Designing a minibinder for a bacterial glutamyl-tRNA amidotransferase

Target sequence: MTLKEQIIADMTAAMKAKDASRTSTLRMVKAAIMNREKESGTPIDDEDVLKLLRSQVKQRRDSVEQYQKANRQDLAEKETTEIAVIESYLPQAASAEEIEQAVVEAIAETGATSMKDMGAVMKASMAKLAGKNAEGRFVSETVKKKLS

Starting binder sequence: SEDEEQEALERYMRRIRRRLRRAVRAARGDPRRVRRIVRRLFREIRRAIARLSEQFRQLFFVALRDVLREFMANEDGEELLEELRELVEEARR

Computed backbone of the complex, before any changes:
């Protein structure tokens, strides 16, 4: 079963369960998938669905930031709830321990000794974390800590 | 005040929701109607943005993005809504 098929099936199940919030979120994701397929002219594969889901999360995190700045915690929480639904389809987030291990291994592999090597270490670290959802800023903070 | 600007934004978003609903129905997938309606709506949006303080411009774009996302998920008229969404995102930059 493809990721697209899983999302559509889960939307149908949420409708049957009368879970309005989950249904609404998955309907928005389905619409985004359909729009992407129209734009490209080709069926979307799992890799493209994952990229789309990450983009959807990023847009919602931007919304959370703006709503928090405006003291609209109610709207920020609504966006946060939608993020949680979408993130359940993404690879599990890398733990701090997993990120640290990947960075240590990347430094050893690249022979890095200073911040001049930041790009090489980042590339190697992200490759070692490819099976996990690792935010680049957390990885870069860890690299800076180890190389400074 | 910030409270007054937020209330005005909410009123505007309620109005834009009503207008989008009517616009989607009026367009009925006709390309000429879609283009005409999108251009009119976008001009109104630009005028609204121009009246906002810098700190509320970003909030306005986020609120409008949310409205458009909701409509694209729940309404016919994807062509009109997508064209408007692209113009709005371009204007934010």
């Amino acid at each position: 079963m493809t990721l697209k098929e899983q999302i559509i099936a889960d939307m149908t199940a949420a409708m049957k369960a009368k879970d309005a919030s989950r249904t609404s979120t998955l309907r928005m994701v389905k619409a985004a998938i359909m729009n992407r397929e129209k734009e490209s002219g080709t069926p979307i594969d799992d890799e493209d669905v994952l990229k789309l889901l990450r983009s959807q999360v990023k847009q919602r995190r931007d919304s959370v930031e703006q709503y928090q700045k405006a003291n609209r915690q109610d709207l920020a929480e609504k966006e946060t709830t939608e993020i949680a639904v979408i993130e359940s389809y993404l690879p599990q987030a890398a733990s701090a321990e997993e990120i640290e291990q990947a960075v240590v291994e990347a430094i050893a592999e690249t022979g890095a000794t200073s911040m001049k090597d930041m790009g090489a270490v980042m590339k190697a670290s992200m490759a070692k974390l490819a099976g996990k959802n690792a935010e680049g800023r957390f990885v870069s903070e860890t690299v800076k800590k180890k190389l400074s | 005040s910030e409270d007054e600007e937020q209330e005005a934004l909410e009123r505007y978003m309620r109005r834009i929701r009503r207008r989008l609903r009517r616009a989607v129905r009026a367009a009925r997938g006709d390309p000429r109607r879609v283009r005409r309606i999108v251009r009119r709506l976008f001009r109104e949006i630009r005028r609204a943005i121009a009246r906002l303080s810098e700190q509320f411009r970003q909030l306005f774009f986020v609120a409008l993005r949310d409205v458009l996302r909701e409509f694209m998920a729940n309404e016919d008229g994807e062509e009109l809504l997508e064209e408007l969404r692209e113009l709005v995102e371009e204007a934010r930059r």

Nothing here was measured: all structures and all effects on binding are predictions from a model.

Design 1. E10D shortens the binder's Glu10, in helix 1, which forms a salt bridge with the target's loop residue Arg72. When introduced into this binder, E10D is predicted to improve binding. Asp10 keeps the bridge, and the binder's Gln6 gains a hydrogen bond to Arg72. The shorter acid may hold the arginine where both residues can reach it. This becomes the running best.

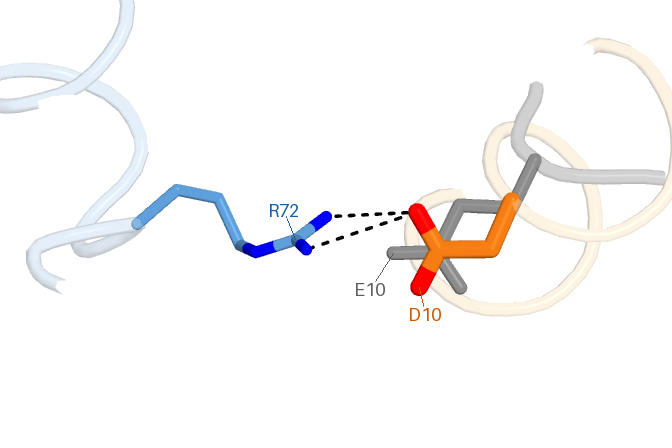
E10D beside the target's Arg72, with the old side chain gray, the new one orange and target residues blue. Each close-up shows one of several predicted models, with close polar atoms joined by dashes; only those that persist from model to model count as bonds in the text.

Design 2. M72N replaces Met72, in binder helix 3, which grazes the target's Ala31. The predicted affinity is essentially unaltered. Asn72 finds no steady partner, while the binder's Asp66 gains a hydrogen bond to the target's Ser63. The methionine apparently contributes little, and the running best stands.

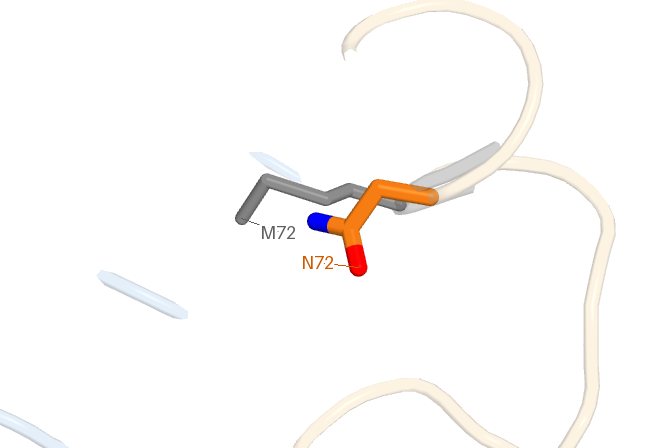
M72N, with no target residue near enough to draw.

Design 3. V62A trims Val62, in helix 3, which packs against the target's Ser63, Gln66 and Tyr67. Carrying V62A, the binder is predicted to bind far worse than the running best. Ala62 reaches only Tyr67, through packing and a backbone hydrogen bond. The binder shifts, and its Gln6 loses the target's Ala70 and Arg72. Valine's two methyl groups probably fill space that sets the docking position.

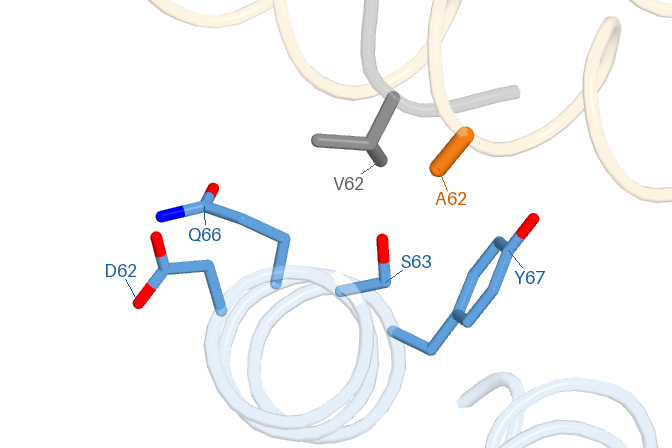
V62A with the target's Asp62, Ser63, Gln66 and Tyr67.

Design 4. E70L puts a hydrophobic side chain in place of Glu70, in helix 3, which only brushes the target's Met28. Per the model, binding moves sharply downward. No reliable pose emerges, and so slight an original contact does not explain the loss.

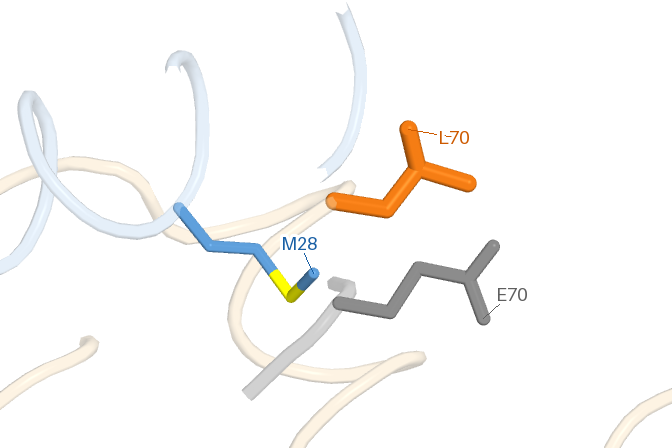
E70L near the target's Met28, with the variant superimposed on the earlier pose.

Design 5. L59V shortens Leu59, in helix 3, which rests on the target's Tyr67 and Ala70. Under L59V, the computed affinity rises greatly. Val59 packs against Gln66 and Tyr67, and its binder neighbors join in: Gln55 hydrogen-bonds to the backbone of the target's Lys69, Phe56 takes over Ala70, and Gln58 meets Gln66. The smaller side chain seems to let this end of the helix settle against the target. The running best is now E10D/L59V.

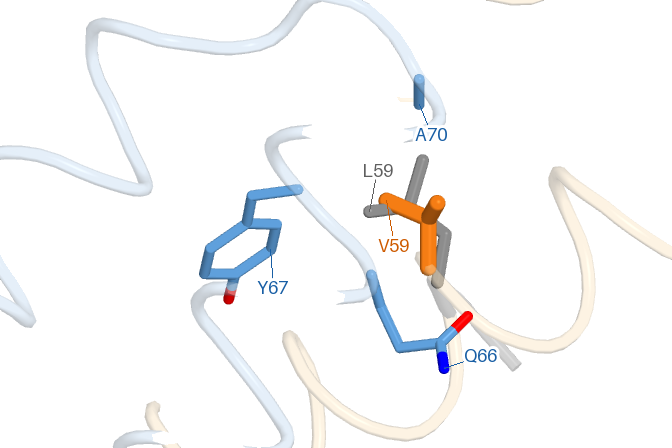
L59V with the target's Gln66, Tyr67 and Ala70.

Design 6. D66A removes the acid of Asp66, in helix 3, which hydrogen-bonds to the target's Ser63 and Tyr67 but lies near the like-charged Glu79. The variant behaves in the model much like the running best, which is retained. Ala66 only skims Tyr67 and Glu79, and the binder's Ala63 loses its packing on Tyr67. Relief of repulsion may offset the lost hydrogen bonds.

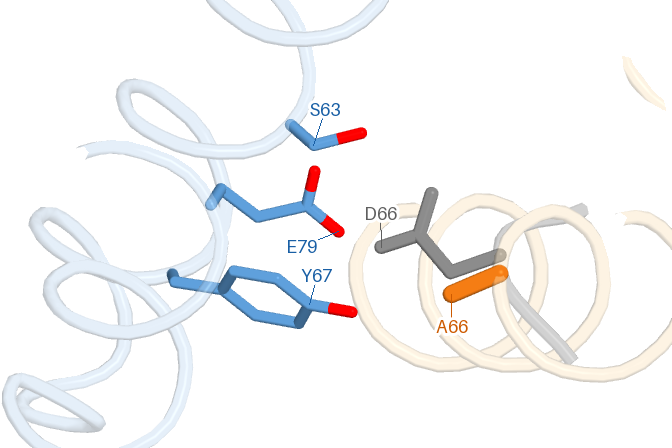
D66A with the target's Ser63, Tyr67 and Glu79.

Design 7. A63Q enlarges Ala63, in helix 3, which lies against the target's Tyr67. When introduced, it is predicted to impair binding. Gln63 still packs on Tyr67, and the binder's Val59 picks up the target's Ala70, but the contacts that Gln55, Phe56 and Gln58 gained in design 5 disappear. The added bulk probably undoes that close fit.

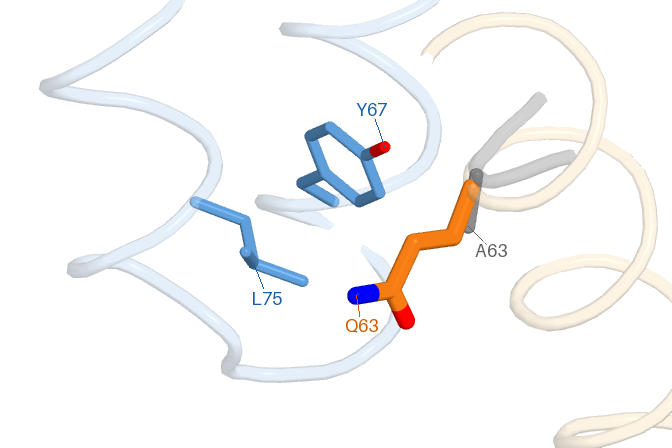
A63Q with the target's Tyr67 and Leu75.

Design 8. E82L neutralizes the binder's Glu82, in helix 4, which sits near a like charge, the target's Glu39. The predicted affinity class is unchanged. Leu82 makes only glancing contact with the target's Asn35, suggesting that the repulsion costs little and the leucine adds little. The mutation is not kept.

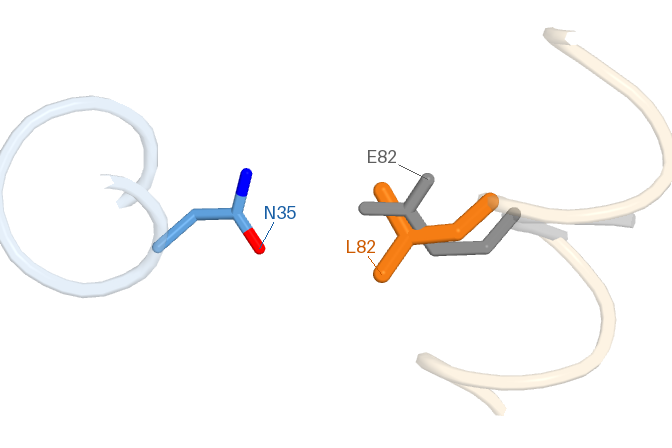
E82L beside the target's Asn35.

Design 9. L81R places a positive charge at Leu81, in helix 4, which has no steady target contact. Carrying L81R, the binder is expected to bind worse than the running best. Arg81 lies near the target's Lys38. The binder's Val59 gains the target's Ala70, but Phe56 and Gln58 lose their packing, and Arg65 loses its salt bridge to the target's Asp62. Repulsion from Lys38 may disturb the fit along helix 3.

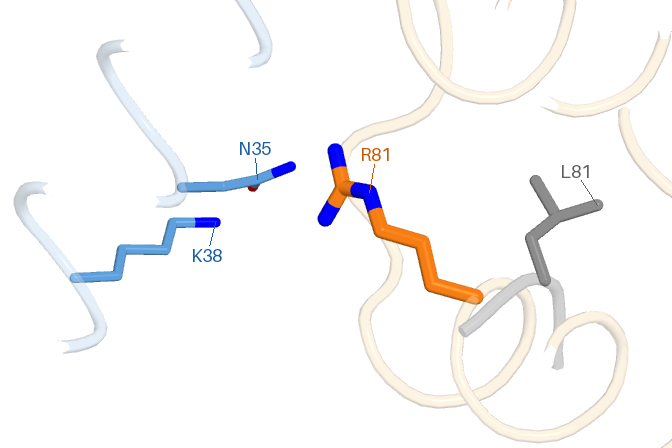
L81R with the target's Asn35 and Lys38.

Design 10. Q58H substitutes a ring for Gln58, in helix 3, which packs against the target's Gln66. Modelled binding falls far below that of the running best. With no dependable pose, the cause is uncertain, though a rigid imidazole may fit poorly where a flexible glutamine lies.

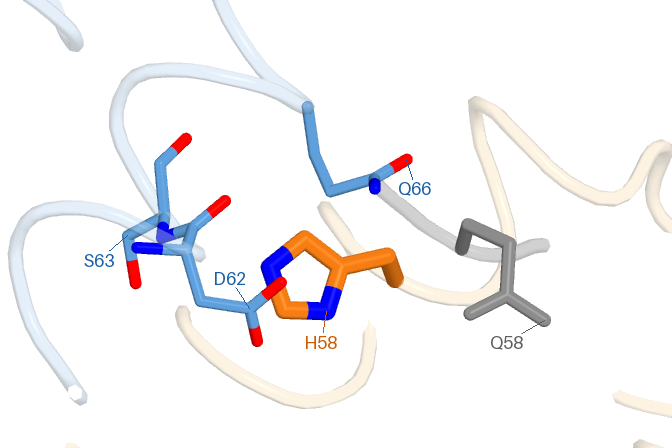
Q58H near the target's Asp62, Ser63 and Gln66, with the variant superimposed on the earlier pose.

Design 11. D66I returns to the binder's Asp66, the hydrogen-bond partner of the target's Ser63 and Tyr67. Under D66I, the predicted affinity drops steeply, and the model cannot place the binder with confidence. Since alanine is tolerated, losing the acid is an unlikely explanation. A bulky, β-branched hydrophobic group may instead crowd this polar site.

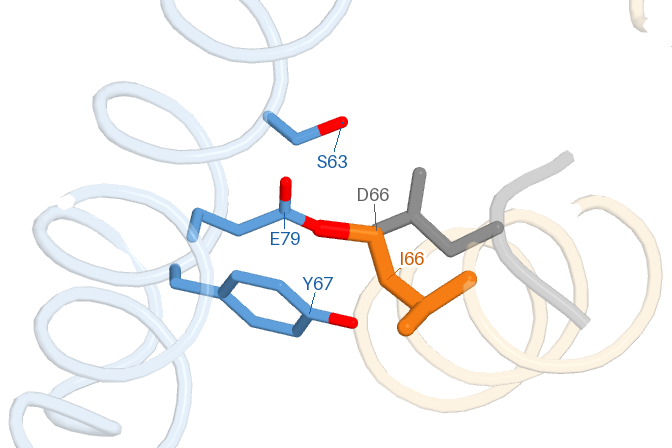
D66I with the target's Ser63, Tyr67 and Glu79.

Design 12. D10E restores glutamate at the binder's Asp10, which is salt-bridged to the target's Arg72. The variant behaves in the model as a severely compromised binder. Glu10 has no steady contact, the pose shifts, the binder's Gln6 and Phe56 lose the target's Ala70, and Ala63 loses Tyr67. Glutamate does form the bridge in the starting design, so the fit that comes with Val59 seems to depend on the shorter acid.

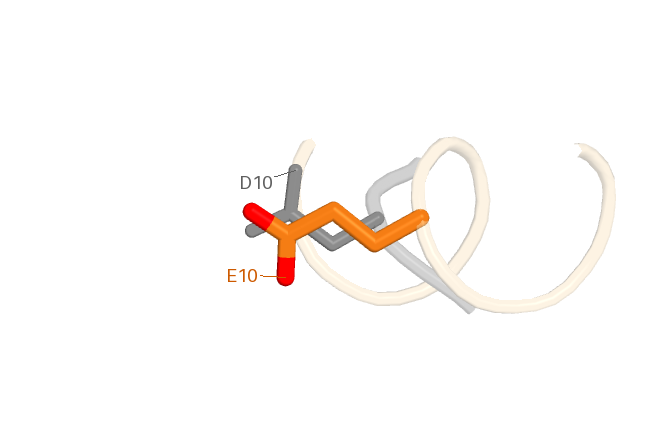
D10E, with the earlier binder superimposed on the variant's pose and no target residue near enough to draw.

Design 13. A73G removes the methyl group of Ala73, in helix 3, which packs against the target's Arg27 and Met28. When introduced, it greatly impairs predicted binding. The binder shifts, leaving Gly73 in faint contact with the target's Asn35, and the distant Gln6, Gln55 and Phe56 lose contacts with the target's Lys69 and Ala70. The methyl probably anchors this end of the helix, which glycine may also loosen.

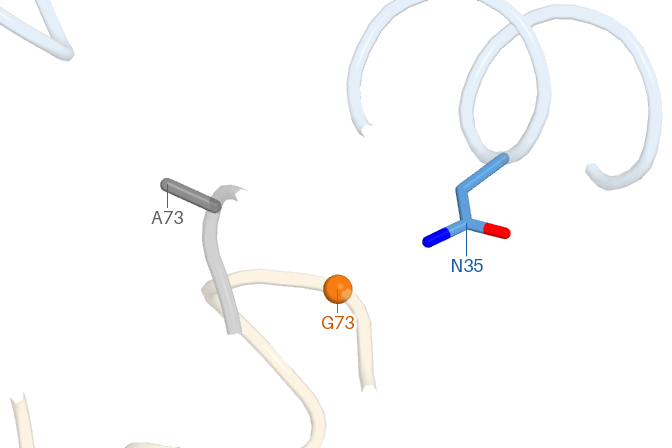
A73G near the target's Asn35, with the earlier binder superimposed on the variant's pose.

Design 14. L9F enlarges Leu9, in helix 1, which lightly touches the target's Arg72. The predicted affinity is heavily compromised. Phe9 touches Arg72 just as lightly, but the binder's Gln6 loses its hydrogen bonds to Ala70 and Arg72, and Gln55 loses its bond to the target's Lys69. The ring may displace these neighbors while supplying nothing in return.

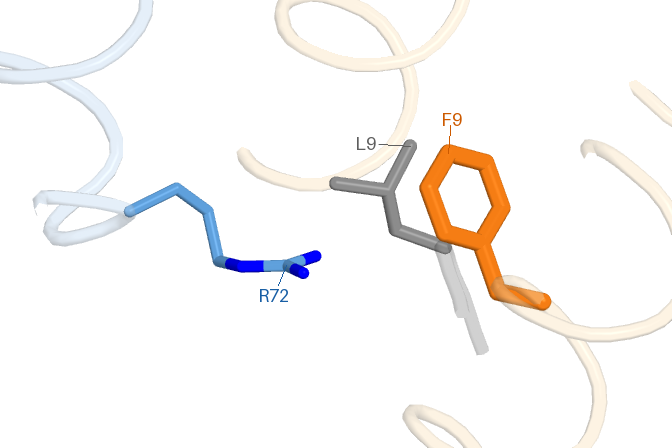
L9F beside the target's Arg72.

Design 15. D66E lengthens the binder's Asp66, which bonds to the target's Ser63 and Tyr67, while keeping its charge. Carrying D66E, the binder is predicted to bind like the running best, which stays in place. Glu66 gives up those hydrogen bonds, packs on the target's Met28 and forms a salt bridge with Lys78, but lies near the target's Glu79 and Glu82. The binder's Arg69 loses its bridge to that Glu82. Gains and losses appear to cancel.

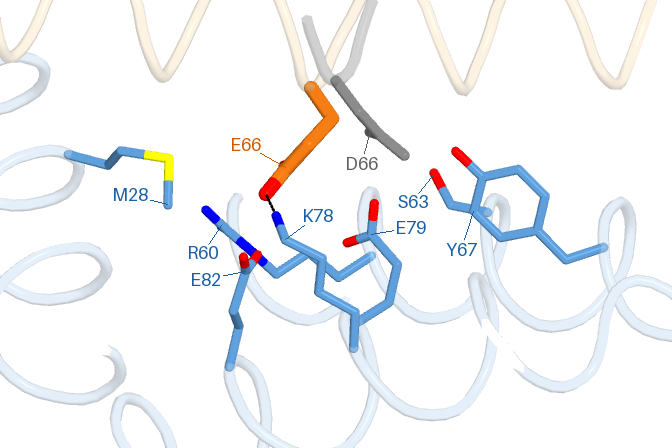
D66E with the target's Met28, Arg60, Ser63, Tyr67, Lys78, Glu79 and Glu82.

The best design overall is E10D/L59V, from design 5, which has a confidently modelled interface and is predicted to bind far better than the start.

Final binder sequence: SEDEEQEALDRYMRRIRRRLRRAVRAARGDPRRVRRIVRRLFREIRRAIARLSEQFRQVFFVALRDVLREFMANEDGEELLEELRELVEEARR

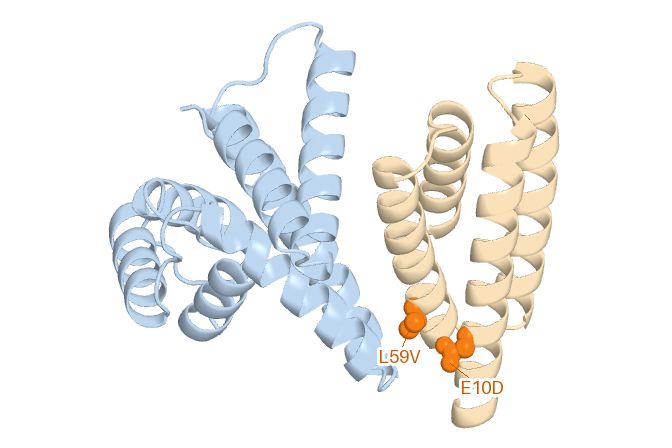
The final complex, with the target pale blue, the binder pale orange and the side chains that differ from the start as orange spheres.

The predictions favor compact side chains along binder helix 3: valines at 59 and 62 against the target's Gln66 and Tyr67, alanine at 63 against Tyr67, and alanine at 73 against Arg27 and Met28. Binder residues Gln55, Phe56 and Gln58 extend this surface. In helix 1, they favor Asp10 paired with the target's Arg72, supported by Gln6. The binder's Arg65 and Arg92 form salt bridges with the target's Asp62, Arg69 with Glu79 and Glu82, and Glu78 with Lys38, though these four binder residues are never varied.

There is some freedom at binder position 66, which accepts aspartate, glutamate or alanine, and at 72 and 82. The predictions argue against shrinking 62 or 73, enlarging 9, 10, 59 or 63, and placing histidine at 58, isoleucine at 66, leucine at 70, or arginine at 81 beside the target's Lys38.